# Reviewing a nanobody against a Providencia DUF6953 protein

The target is a DUF6953 family protein from Providencia, possibly a single domain of it. The site comprised its N-terminal loop, neighboring helical surfaces and another short stretch of loop.

Target sequence: MSIEVTEKYVALWLYNEVINTPFLYRDNAVKHIRALFGDDFIYTTKSGKLGISLKVMNEFRKINQRGIKWDHRKQGWKIS

Starting nanobody (VHH): QVQLVESGGGLVQPGGSLRLSCAASGFTLSRAEMSWVRQAPGEGFEWVSSIFSNGITADGDSAKGRFTTSRDDAKNTLYLQMSNLQPEDTGVYYCATLRPANGRLILLSWGQGTQVTVSS

All structures and binding changes here came from a computational model, and none was observed experimentally. Residues are numbered sequentially along each chain, not by an antibody scheme.

Initially, the binder's CDR3 ran along target Met1 to Ile3 and reached Leu36 and Phe37, while CDR1 and CDR2 met the helix spanning Lys8 to Asn16. Framework residues Val37, Phe45, Trp47 and Trp110 added packing. All swaps were in the binder, and each variant was compared with the parent sequence, meaning the best design up to that point.

## 1. Positions 103 and 104

Gly103Met/Arg104Thr was predicted to diminish binding sharply, and no reliable pose emerged. In CDR3, Arg104 had hydrogen-bonded to target Ser2 and packed against Ser2 and Ile3, while Gly103 grazed Val5, Leu36 and Phe37. Threonine may have lacked the reach, or methionine the room.

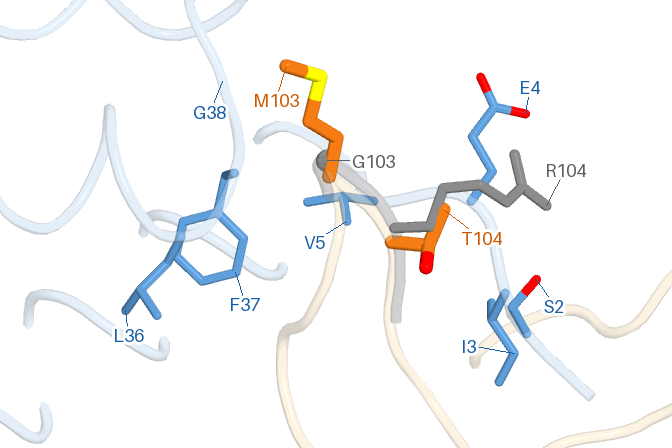
Arg104Thr and Gly103Met near target Ser2, Ile3 and Phe37, with old side chains gray, new ones orange and target residues blue. Dashes in these pictures mark polar contacts in a single prediction; a bond that most other predictions lack is treated as absent in the text.

## 2. Positions 56, 98 and 105

Ile56Trp/Leu98Trp/Leu105Met underperformed badly in silico. Ile56 in CDR2 had rested on target Tyr15. In CDR3, Leu98 had brushed Ile3, and Leu105 had paired backbones with Ile3 while packing against Val5 and Tyr9. The variant could not be placed confidently, perhaps because the tryptophans crowded the interface.

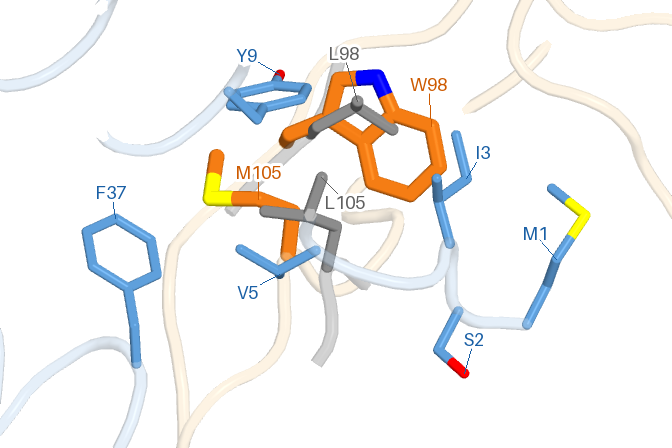
Leu105Met and Leu98Trp beside target Ile3, Val5 and Tyr9.

## 3. Positions 52, 100 and 106

By the model, Phe52Trp/Pro100Ile/Ile106Met was far less likely to bind. Phe52 in CDR2 had covered target Leu12 and Asn16, while CDR3's Pro100 met Leu36 and Phe37 and Ile106 met Ser2. The new residues were all hydrophobic, yet the pose became uncertain, suggesting that shape mattered too.

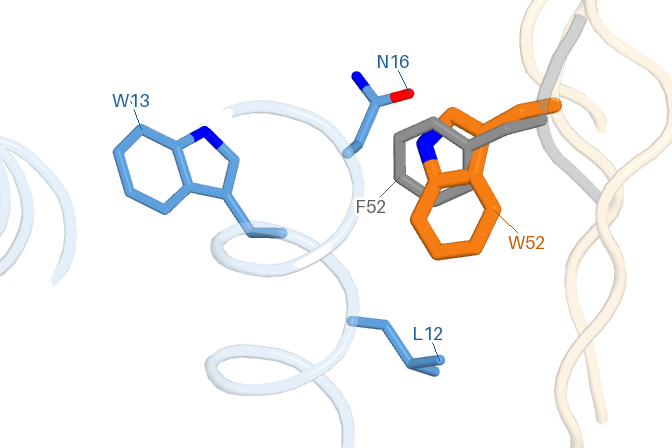
Phe52Trp near target Leu12, Trp13 and Asn16.

## 4. Positions 104 and 107

Arg104Ser/Leu107Glu was predicted to be severely damaging and yielded no dependable complex. Leu107 in CDR3 had hydrogen-bonded to target Met1, backbone to backbone, and packed against Met1 and Ile3. Glutamate plausibly suited these nonpolar neighbors poorly, while serine offered little of arginine's packing surface.

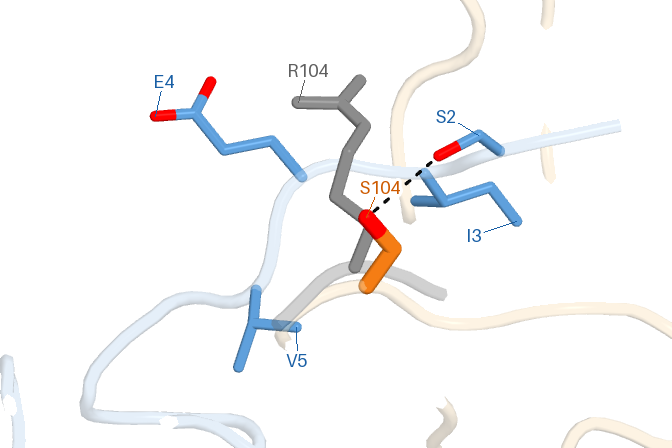
Arg104Ser alongside target Ser2 through Val5.

## 5. Positions 59, 103 and 105

For Asp59Asn/Gly103Asp/Leu105Ala, predicted binding fell steeply, leaving the orientation unresolved. Asp59 in CDR2 had made a salt bridge and a backbone hydrogen bond with target Lys8. Neutral asparagine cannot form that bridge, alanine offers Val5 and Tyr9 little surface, and Asp103 introduced charge near a hydrophobic patch. Any of these could have contributed.

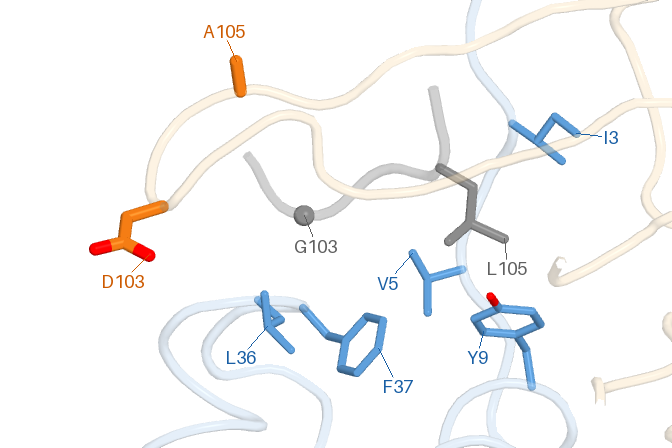
Leu105Ala and Gly103Asp, overlaid on the parent's pose, near target Val5, Tyr9 and Phe37.

## 6. Positions 52, 103 and 107

Phe52Thr/Gly103Ala/Leu107Glu underperformed in silico. It removed the ring facing target Leu12 and Asn16, added a methyl group near Phe37, and again put an acid where leucine had met Met1 and Ile3. Without a trustworthy pose, the cause remained open.

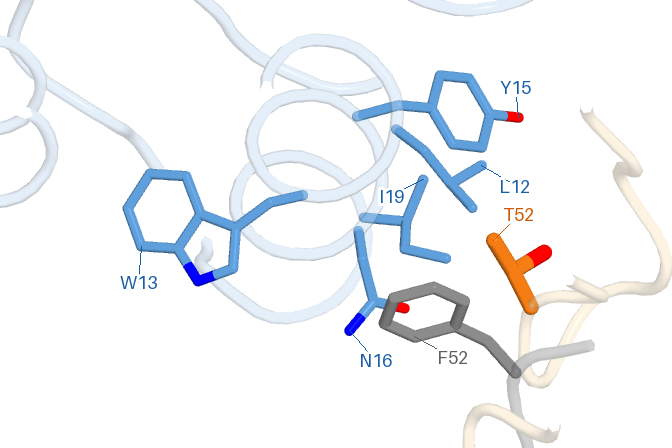
Phe52Thr facing target Leu12, Tyr15 and Asn16.

## 7. Positions 50, 100 and 107

Ser50Lys/Pro100Ser/Leu107Pro was much less likely to bind, by the model, and had no convincing placement. Ser50 in CDR2 had only skimmed target Tyr9 and Leu12, where a long, charged lysine might fit poorly. The other swaps moved proline's backbone constraint within CDR3, altering the residues that had faced Leu36/Phe37 and Met1/Ile3.

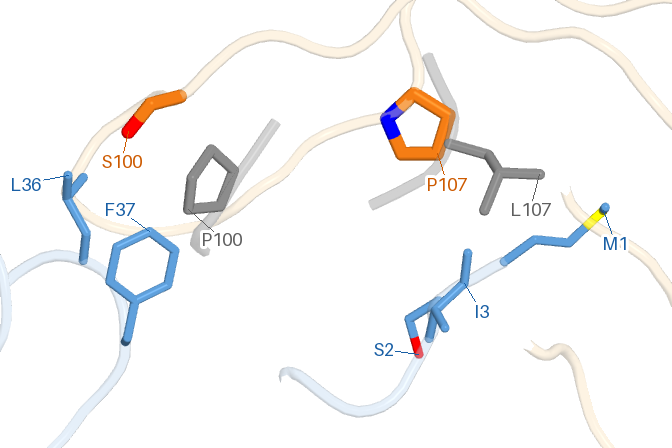
Leu107Pro and Pro100Ser, superimposed on the parent's pose, near target Met1, Ile3, Leu36 and Phe37.

## 8. Positions 33, 58 and 100

Glu33Met/Ala58Met/Pro100Ile was predicted to diminish binding greatly. Glu33 in CDR1 had both hydrogen-bonded to and packed against target Tyr9, and methionine is a poor hydrogen-bond partner. Extra bulk where CDR2's Ala58 met Leu12, or losing Pro100, might also explain why no firm pose was found.

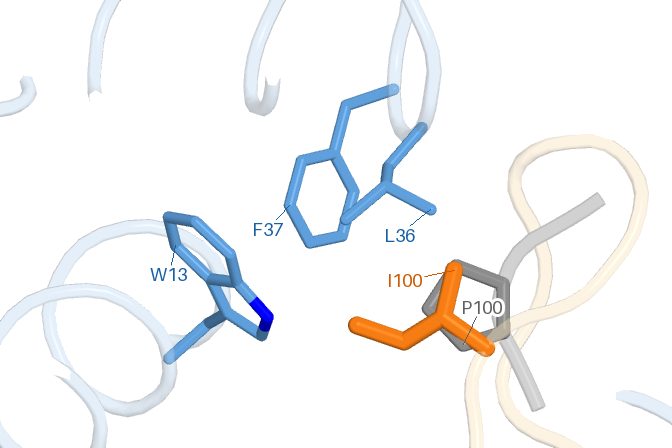
Pro100Ile near target Trp13, Leu36 and Phe37.

## 9. Positions 29, 33 and 103

Leu29Ile/Glu33Leu/Gly103Ser was predicted to be damaging. CDR1 position 29 made no sustained contact either way, and Ser103 only grazed the target. Leu33 packed against target Asn16, giving up glutamate's interactions with Tyr9. Binder Trp47 lost Tyr9 and gained Leu12, Phe52 gained Tyr15 and Ile19, and Asp59 lost its salt bridge to Lys8. The added packing apparently did not repay these losses.

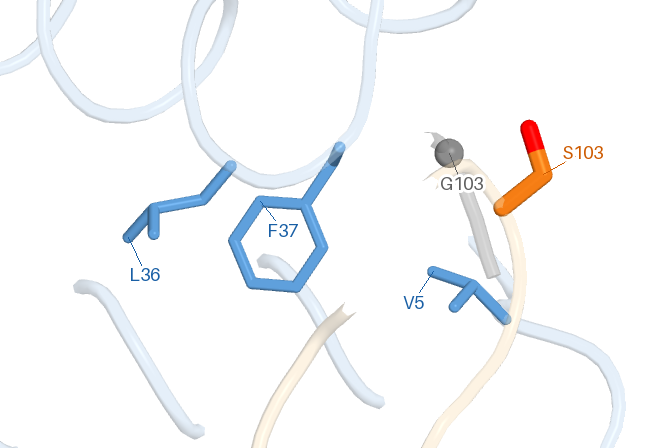
Gly103Ser beside target Val5, Leu36 and Phe37.

## 10. Positions 100, 104 and 105

Pro100Thr/Arg104Val/Leu105Ile underperformed heavily in silico, with no credible pose. All the new residues branch next to the backbone. That may have distorted the CDR3 segment that had linked target Ser2 and Ile3 with Leu36 and Phe37.

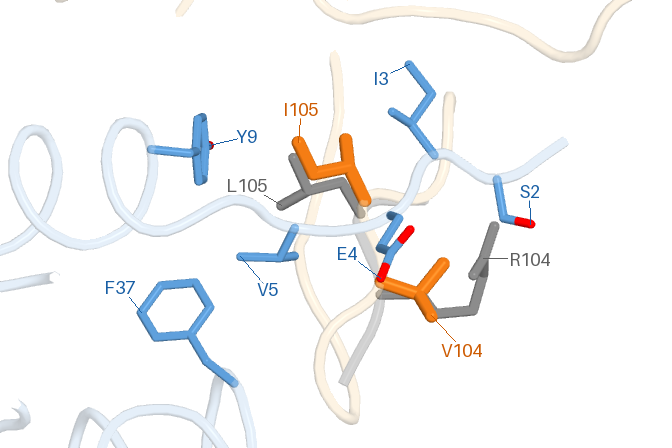
Leu105Ile and Arg104Val near target Ser2, Ile3, Val5 and Tyr9.

## 11. Positions 50, 52 and 105

The model rated Ser50Tyr/Phe52Tyr/Leu105Phe far less likely to bind and could not settle its position. Ser50 and Leu105 had both bordered target Tyr9, so new rings there may have competed for space. The hydroxyl added at 52, near Leu12 and Asn16, could not be judged separately.

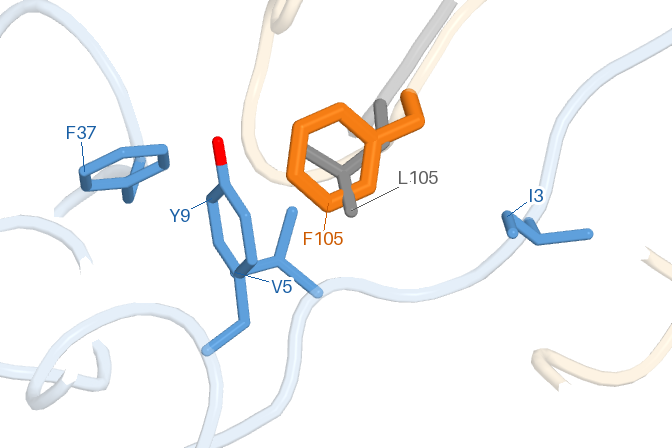
Leu105Phe among target Ile3, Val5, Tyr9 and Phe37.

## 12. Positions 100 and 105

Pro100Tyr/Leu105His was predicted to be highly damaging, and its pose was unreliable. Both swaps put partly polar rings where aliphatic residues had met target Leu36, Phe37, Val5 and Tyr9, probably a mismatch in shape or polarity.

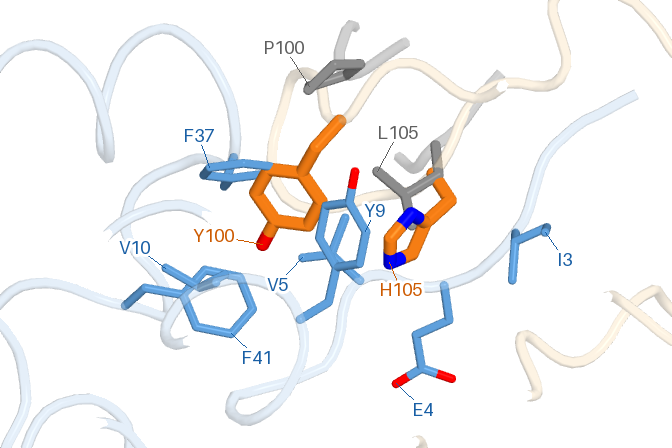
Leu105His and Pro100Tyr, laid over the parent's pose, near target Val5, Tyr9 and Phe37.

## 13. Positions 100, 104 and 106

With Pro100Asp/Arg104Ser/Ile106Leu, predicted binding diminished drastically and no clear complex formed. Aspartate would be costly to bury against target Leu36 and Phe37. The other swaps changed side chains that had packed against Ser2, so the blame could not be divided.

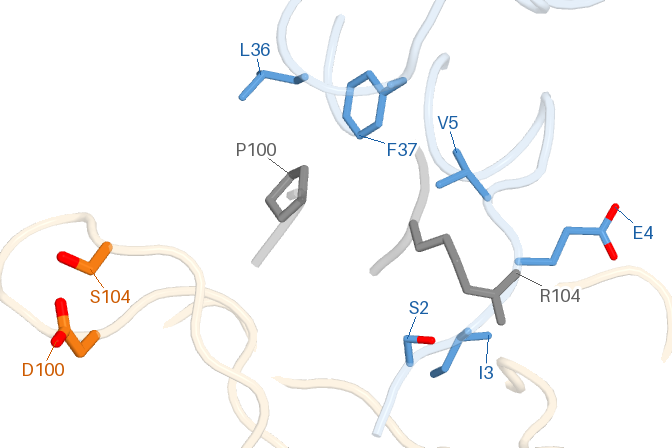
Arg104Ser and Pro100Asp, placed on the parent's pose, near target Ser2, Leu36 and Phe37.

## 14. Positions 57 and 104

Thr57Ser/Arg104His was predicted to be tolerated, performing about as well as the parent sequence, which was retained. CDR2 position 57 still just brushed target Leu12. His104 kept the packing against Ser2 but lost the hydrogen bonds and the Ile3 contact, while binder Ile56 gained Ile19. Arginine's hydrogen bonds therefore seemed dispensable here, unless that gain compensated.

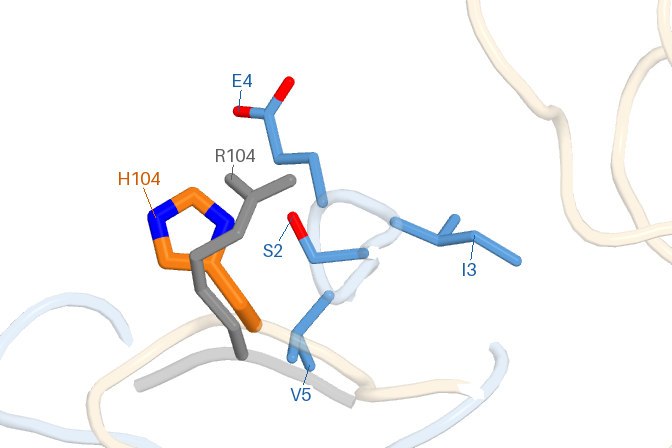
Arg104His next to target Ser2, Ile3 and Glu4.

## 15. Positions 52, 106 and 107

Phe52Thr/Ile106Val/Leu107Pro outperformed in silico and became the parent sequence. Thr52 kept target Leu12 but lost Asn16, and Val106 still met Ser2. Proline has no amide hydrogen, and Pro107 lost the backbone bond to Met1, only grazing Met1 and Ile3. Binder Leu105 gained packing against Ile3.

These mostly reduced contacts did not explain the gain, although proline may have stiffened CDR3 usefully. Phe52Thr and Leu107Pro had each appeared in losing variants, so their companions evidently mattered.

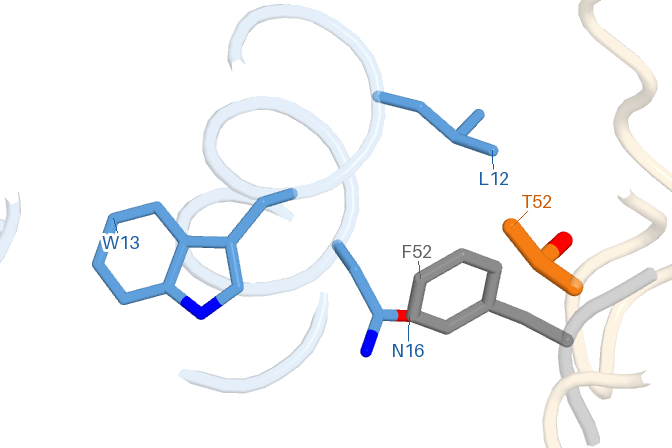
Phe52Thr opposite target Leu12, Trp13 and Asn16.

## 16. Positions 52 and 108

Thr52Leu/Leu108Glu was predicted to boost binding strongly, and both swaps were carried into the new parent sequence. Whereas threonine had reached only target Leu12, Leu52 packed against Leu12, Tyr15 and Asn16. CDR3 position 108 had no lasting target contact before or after. Fuller coverage of the helix was the likelier explanation, but an indirect effect of Glu108 could not be excluded.

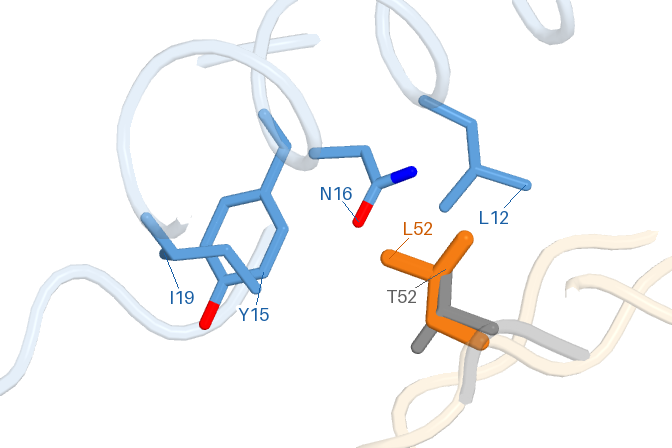
Thr52Leu against target Leu12, Tyr15 and Asn16.

## 17. Positions 52 and 104

Leu52Met/Arg104Leu underperformed by a wide margin in silico. Met52 retained target Leu12 and Asn16 but missed Tyr15. Leu104 merely packed against Ser2, whereas arginine had also hydrogen-bonded to it and reached Ile3 and Glu4. Since His104 had been tolerated with similarly reduced contacts in an earlier background, those losses alone might not account for the drop.

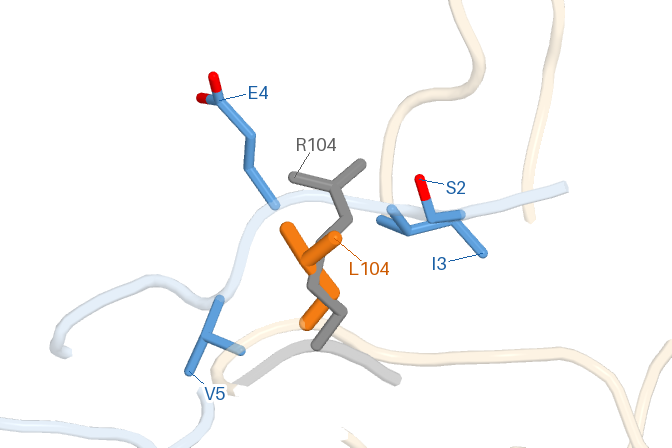
Arg104Leu beside target Ser2, Ile3 and Glu4.

## 18. Positions 52, 56 and 107

Leu52Asn/Ile56Tyr/Pro107Val was predicted to be very damaging. Asn52 traded leucine's packing for a hydrogen bond to target Asn16, and binder Glu33 gained one there too. Tyr56 stayed on Tyr15. Val107 restored the backbone bond to Met1 and, like Pro107 in this parent, packed against Met1 and Ile3, while binder Arg104 lost Glu4. The new hydrogen bonds apparently could not replace hydrophobic coverage of the helix.

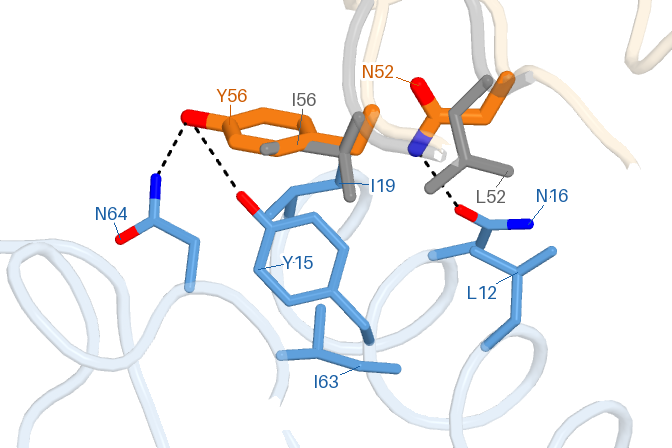
Leu52Asn and Ile56Tyr near target Leu12, Tyr15, Asn16 and Ile19.

## 19. Positions 52, 59 and 100

By the model, Leu52Thr/Asp59Asn/Pro100Leu was far less likely to bind. Thr52 again reached only target Leu12, and Asn59 lost both the salt bridge and the backbone bond to Lys8. Leu100 preserved packing against Leu36 and Phe37, but binder Arg104 lost Ile3 and its bond to Ser2's backbone. Several parts of the interface seemed to loosen together.

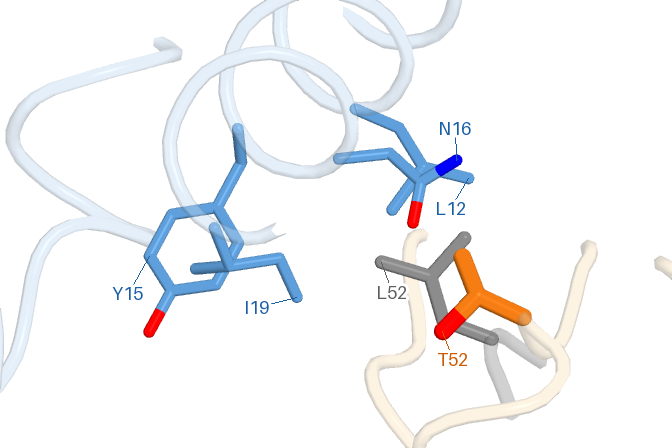
Leu52Thr near target Leu12, Tyr15 and Asn16.

## The final design and what the target wants

Variant 16 was the best overall, carrying Phe52Leu/Ile106Val/Leu107Pro/Leu108Glu relative to the start. It far outperformed the start in silico, and its interface was modelled confidently. That interface also included a salt bridge from framework Asp61 to target Lys8, and a backbone hydrogen bond between binder Gly103 and target Leu36.

Final sequence: QVQLVESGGGLVQPGGSLRLSCAASGFTLSRAEMSWVRQAPGEGFEWVSSILSNGITADGDSAKGRFTTSRDDAKNTLYLQMSNLQPEDTGVYYCATLRPANGRLVPESWGQGTQVTVSS

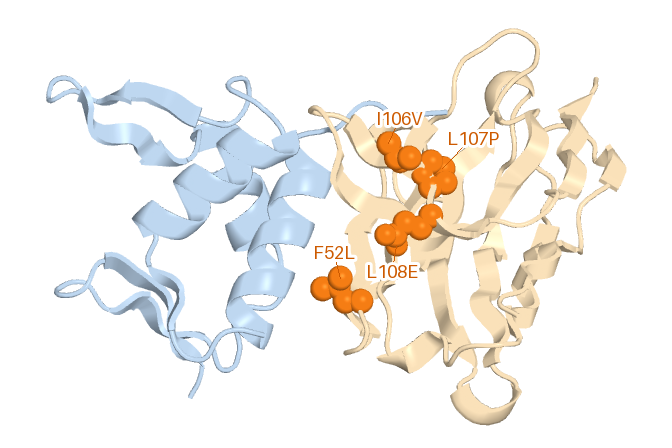
The final complex, with the target pale blue, the binder pale orange and side chains differing from the start as orange spheres.

Because swaps always came in groups, preferences at single positions remained inferences. On the target's helix, the predictions favored leucine at binder position 52, spanning Leu12, Tyr15 and Asn16, supported by Ile56 and a small Ala58. They favored acids at 59 and 61 facing Lys8, and Glu33 as a hydrogen-bond partner for Tyr9, with Trp47 packing alongside.

At the target's N-terminus, the predictions favored nonpolar packing on Met1 and Ile3 from binder Val37, Phe45 and Pro107, with Leu105 covering Ile3, Val5 and Tyr9. Arg104 suited Ser2, although histidine was tolerated once. Against target Leu36 and Phe37, the binder's compact Pro100 and Gly103 were preferred.

The predictions argued against replacing binder Pro100, Gly103 or Leu105, since every variant that did so underperformed. They also disfavored glutamate at 107, bulky residues at 50, neutralizing Asp59, and trading the packing at 52 for a hydrogen bond.